Designing a minibinder against a Corynebacterium DUF2505 protein

The target is a DUF2505 domain-containing protein from Corynebacterium.

Target sequence: MTTNSENTHSIGFPLADVHAALSSQEYWEYEAKNIGDEPGEVRSFTGGPNVKAELAEKLPIDAVPESFRAMVPAALELARTVTLGPIEGGRATGTVTAEVSGLPVKFNADLVLQDADGATTLNAKSAVDVKIPMMGSMLEPKIMAWVEQFIAHESSLIEKYLKENA

Starting binder: DDEDEEELAKLPRKMLVLIIVVIAVFEAGGGSPEAEALMEELEAEIDQLQEKIKKARERRKRRRQ

Predicted starting complex, target first:
């Protein structure tokens, strides 16, 4: 089953600044340190003209209630791959793919960064693929809500990074 | 401020972990009444986290305006 959503976020910096941040290893090291409660890892990074960042983080296994601890793997890893193309005609396109190790849930998003009068809009067309029959009505809204919060948080981190490094 | 930033970093990861636990309970218990009860309990916790995240984001948005 696949669920789709589209969301747009504003970043209060010009597209050139946002794109330059996302094209730097420094931003992804900052993002890994700040996106969760434990530092993540930049496993690989290739800067422009076609950016690719491969990221991993351990999910907080101690958030699993003690009574359920035996039912989940001892380690949970969220792995992400982000791509971003060059700016062309006031916009740049990219992708995010993400998965949790050993689980039948994947999400991906197609990203568009676009110039908006001195700010940047980030548009995300997201898809969640849950390969578990009969789980859709209960989990679908919660997984998509998580995806939406994740993208909103990413947008805020970019803005925070630029404020701190401008 | 710092509390909102910490919540926005931490709580979504916790929420994701609880979603993962729901999947694990479902796969281990199928449709049994015991598994259904556990998933409902976890769903309530997920909903509470979602609300906290939403409120933290709204507070941060107001501060940035």

All structures and binding changes here are computed predictions, not lab measurements.

Problem: How does R13Y rate as a change to the binder?

Solution: Beneficial, the prediction says, and it becomes the current lead. In the first helix, tyrosine trades arginine's salt bridge with target E57 for a hydrogen bond, leaves I35 and reaches L59. An uncharged side chain that still hydrogen-bonds may suit this partly greasy spot.

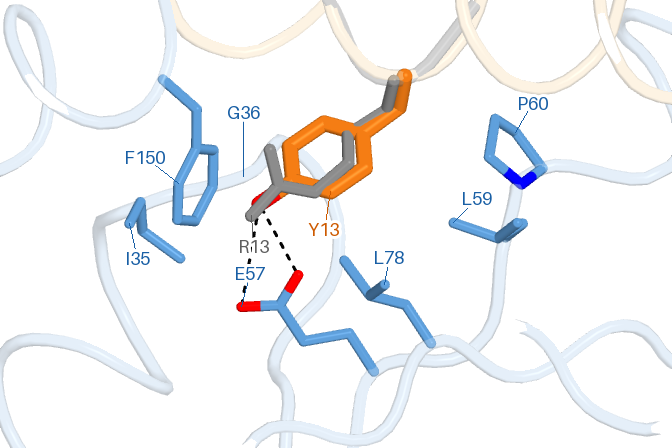
R13Y near target E57, L59 and P60, with the old side chain gray, the new one orange and the target's residues blue. Only one of the repeated predictions is pictured each time, with dashes for its possible hydrogen bonds; a bond that most other predictions lack is treated as absent in the text.

Problem: What is the expected effect of L16P+A24G?

Solution: It is expected to diminish binding sharply, so the lead stays. Proline loses leucine's contact with target L78, and glycine gives up target M71. Both residues tend to destabilize helices, so either could be undermining the first helix.

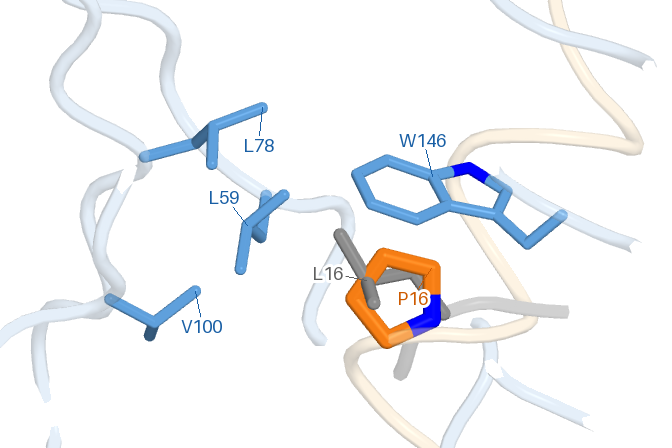
L16P beside target L59, L78 and W146.

Problem: With P12L+A24Y, does the binder become less sticky?

Solution: No, it is predicted to be stickier, and this variant takes the lead. L12 keeps proline's backbone hydrogen bond to target W146 and now nestles against W146, Q149, F150 and H153. Y24 exchanges target M71 for V72, P73 and L103. Both plausibly cover more hydrophobic surface, though their contributions cannot be separated.

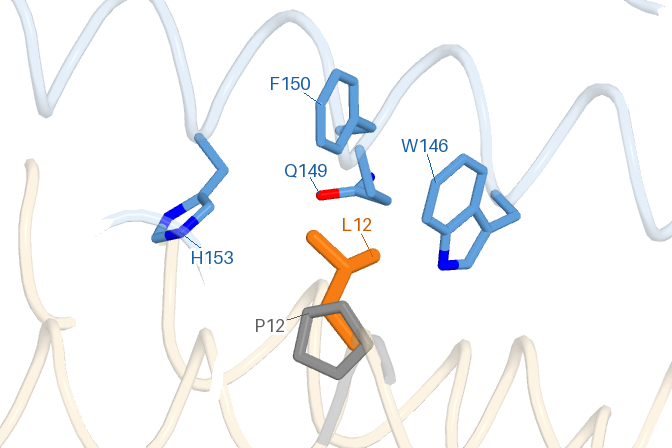
P12L among target W146, Q149, F150 and H153.

Problem: Does K10Y+Y24W gain or lose affinity compared with the current lead?

Solution: It loses predicted affinity and is dropped. Y10 only grazes target D37, where lysine made contact. W24 reaches target M71 but leaves P73 and L103, and binder I23 also loses L103. The larger ring may fit poorly, although K10Y could share the blame.

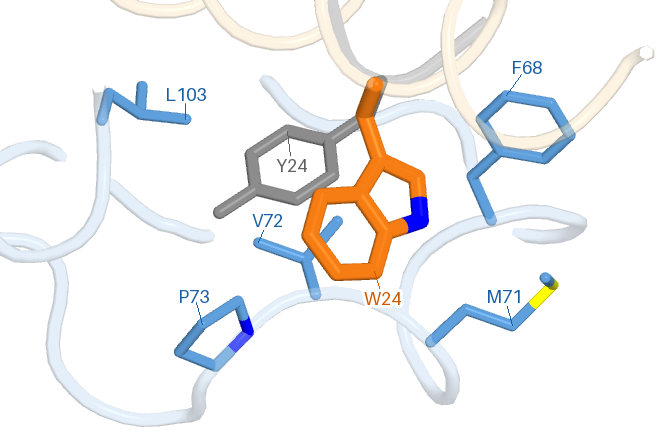
Y24W near target M71, V72, P73 and L103.

Problem: How does K14R+F26A+E43F change affinity?

Solution: It probably leaves it unchanged, so the lead stands. R14 adds a hydrogen bond to the backbone of target A63, while A26 loses target I132. On the second helix, F43 adds target M135 and L139. Gains and losses may cancel, or all may be minor.

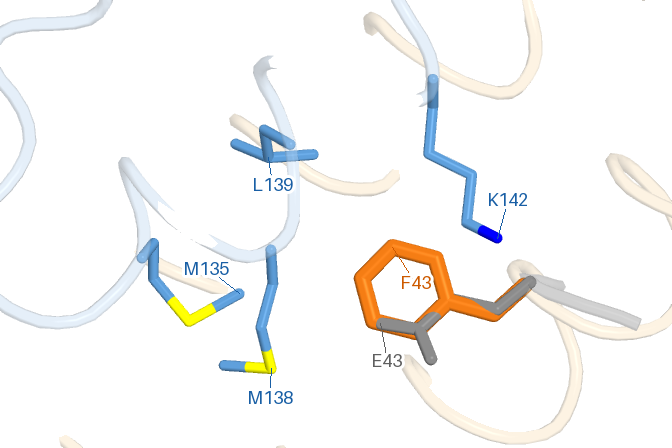
E43F beside target M135, M138, L139 and K142.

Problem: How would you rate E5M+Y13T+V21T?

Solution: Most likely beneficial, and all three mutations are carried forward. Where glutamate was marginal, M5 lies along target H153, S156, L157 and K160, a stretch that may suit a flexible, nonpolar chain. T13 gives up target E57 and L59 but hydrogen-bonds to the backbone of D37, which also forms a salt bridge with binder K10. T21 keeps target F68 and swaps V64 for V72. No single mutation can be credited.

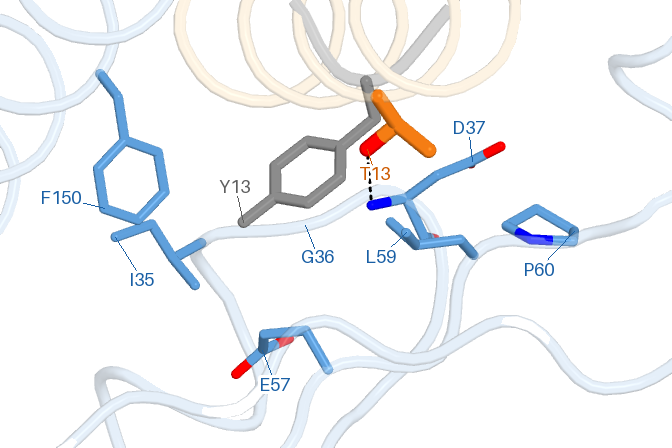
Y13T near target D37, E57, L59 and P60.

Problem: In short, what should E27R+L38N do to binding?

Solution: No effect is expected, and the lead is unchanged. Position 27 only skims the target with either charge, and N38 touches target F68 as leucine did. Both positions look tolerant.

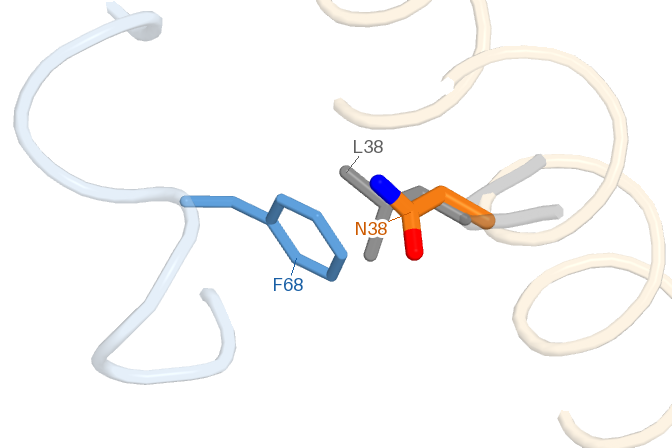
L38N next to target F68.

Problem: Does A9V+I20E make the binder less sticky?

Solution: Yes, in the model, so it is set aside. V9 adds target I35, D37 and H153, but binder T13 loses its hydrogen bond to D37. E20 loses target L76 and puts a charge against nonpolar V100 and L103. Burying that charge is a likely cost, though crowding by valine could contribute.

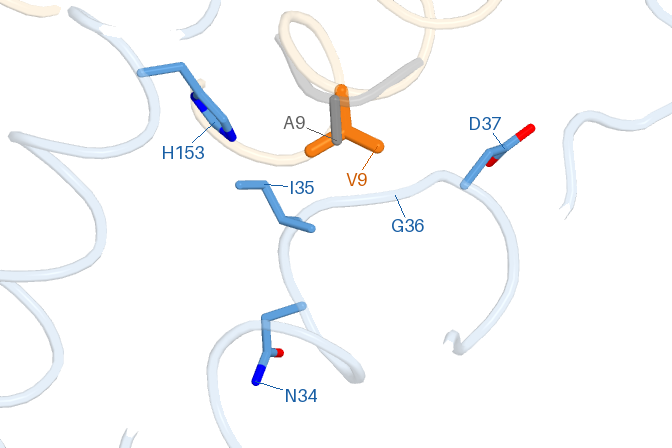
A9V near target I35, G36, D37 and H153.

Problem: Is affinity gained or lost with L8K+T13F+E43H?

Solution: A loss is predicted, and the lead holds. K8 rests against target H153, which leucine only brushed, and H43 loses target M138. F13 returns to roughly tyrosine's old site, but its ring offers no hydrogen bond, and the salt bridge from binder K10 to target D37 disappears. The missing polar contacts may matter, but the cause is not isolated.

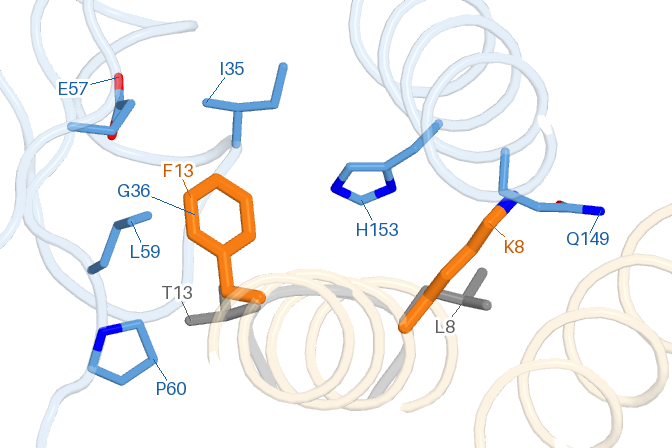
T13F and L8K, with target E57, L59, P60 and H153.

Problem: What does D1E+V17L+T21I do to affinity?

Solution: Probably nothing, so the lead remains. At the binder's tip, E1 lets go of target K160. L17 loses target A63, while I21 adds V64 to its contacts with F68 and V72. This hydrophobic patch seems to accept slightly larger side chains without rewarding them.

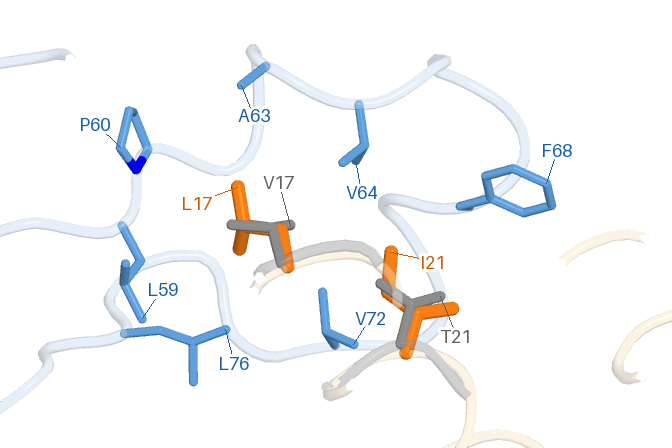
V17L and T21I against target L59, V64, F68 and V72.

Problem: How does D1N+I19V rate?

Solution: Neutral, most likely, and it is not kept. N1 also releases target K160, and the shorter V19 keeps target I143 but loses K142. Neither lost contact appears essential.

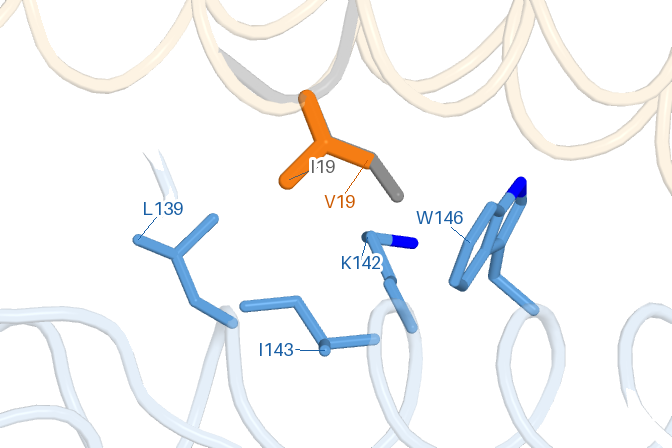
I19V near target K142 and I143.

Problem: What effect is expected from I53R?

Solution: It is expected to weaken binding greatly, and the lead stays. On the second helix, isoleucine sat against target Q149. Arginine hydrogen-bonds to it and reaches A152, but binder K10, I19 and V22 lose interactions with target D37, K142 and L139, respectively. The long, charged chain may shift how the binder sits, though the local contacts do not explain so large a drop.

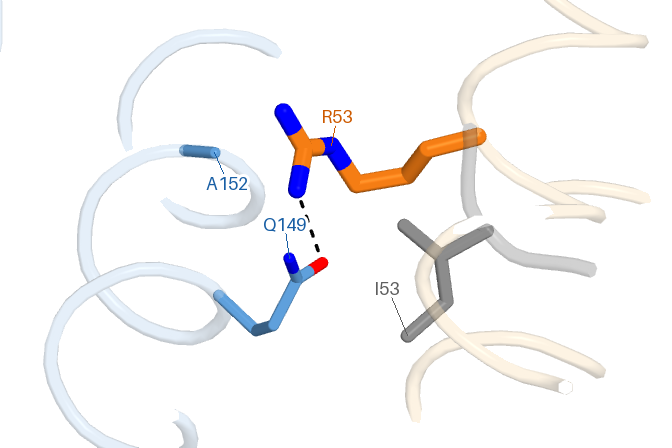
I53R near target Q149 and A152, with the old binder laid onto the new pose.

Problem: Is the A9S+L42A+Q50S variant any less sticky?

Solution: No, it is modelled as equally sticky, leaving the lead in place. S9 adds hydrogen bonds to target H153 and the backbones of N34 and I35. Meanwhile A42 loses target F68, and S50 all but leaves target A145. The new bonds may simply offset lost packing.

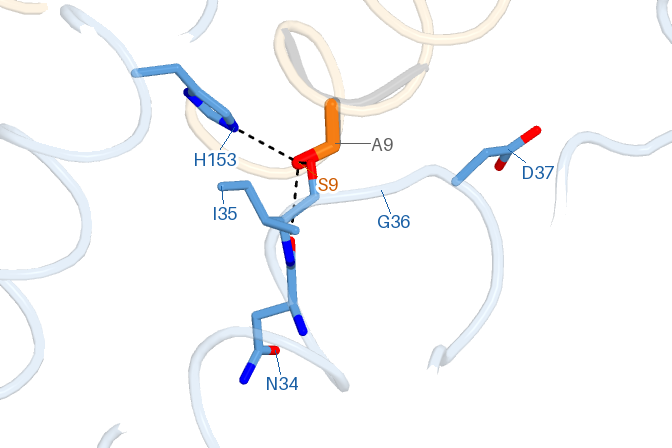
A9S among target N34, I35, G36 and H153.

Problem: Does F26A+Q50L gain or lose affinity?

Solution: Neither; predicted affinity is conserved, and so is the lead. A26 keeps target M135 but loses I132 and M134, while L50 adds target Q149 to A145. F26A has now appeared in two neutral variants, suggesting the ring is dispensable, though its partners could be compensating.

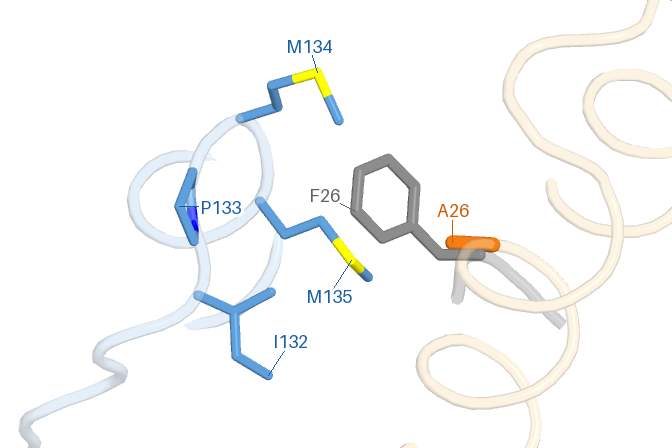
F26A beside target I132, M134 and M135.

Problem: How does K10Q+L16I affect affinity?

Solution: It probably stays the same, and the lead does too. Q10 gives up the salt bridge to target D37, so that pairing seems optional. I16 touches target L59 and W146 just as leucine did, as one might expect of a similar hydrophobic side chain.

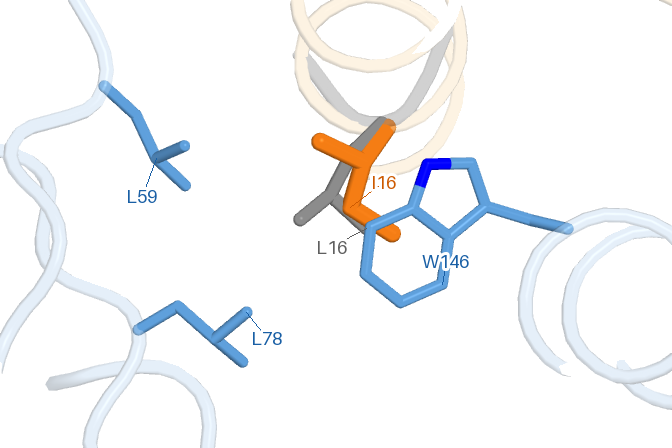
L16I near target L59 and W146.

Problem: What rating does I20F+Q50Y get?

Solution: Most likely neutral, so it is not adopted. F20 keeps target V100 and L103 and trades L76 for L59, while Y50 adds target Q149. The pocket around binder position 20 appears to accept an aromatic ring as well as a branched hydrophobic chain.

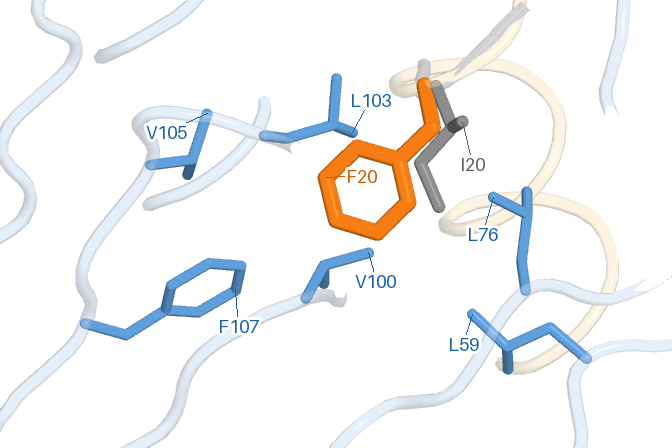
I20F among target L59, L76, V100 and L103.

The best design overall is the lead established by E5M+Y13T+V21T. Relative to the start it carries E5M+P12L+R13T+V21T+A24Y, and it is predicted to bind far better, with a confidently modelled interface.

Final binder: DDEDMEELAKLLTKMLVLIITVIYVFEAGGGSPEAEALMEELEAEIDQLQEKIKKARERRKRRRQ

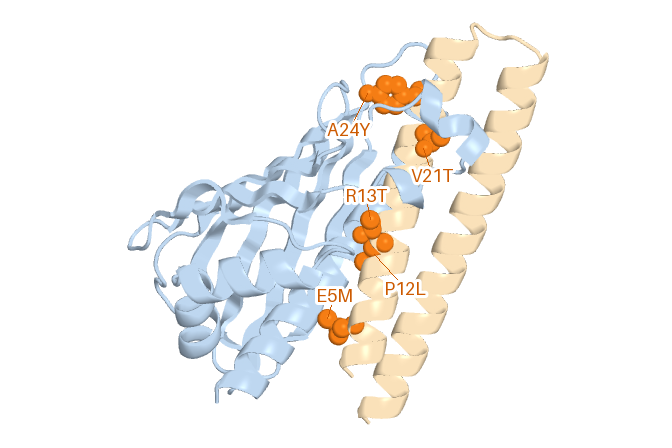
The final complex, with the target pale blue, the binder pale orange and the side chains that differ from the start as orange spheres.

The predictions favor an intact, largely hydrophobic first helix as the core of the interface. That means leucine at binder position 12 against target W146 and F150, leucine or isoleucine at 16 against target L59 and W146, and isoleucine or phenylalanine at 20 against target V100 and L103. Binder positions 17, 19 and 23 add more aliphatic contacts, and 21 takes threonine or isoleucine beside target F68. The best design also has methionine at 5 along target L157, tyrosine at 24 by target P73 and L103, and an uncharged hydrogen-bonding residue at 13. On the second helix, the predictions favor keeping I53 against target Q149, while positions 38, 42 and 50 look forgiving.

The clearest thing to avoid is arginine at binder position 53. Proline or glycine within the first helix, glutamate at 20, tryptophan at 24 and phenylalanine at 13 are also suspect, though each was tested only alongside other mutations.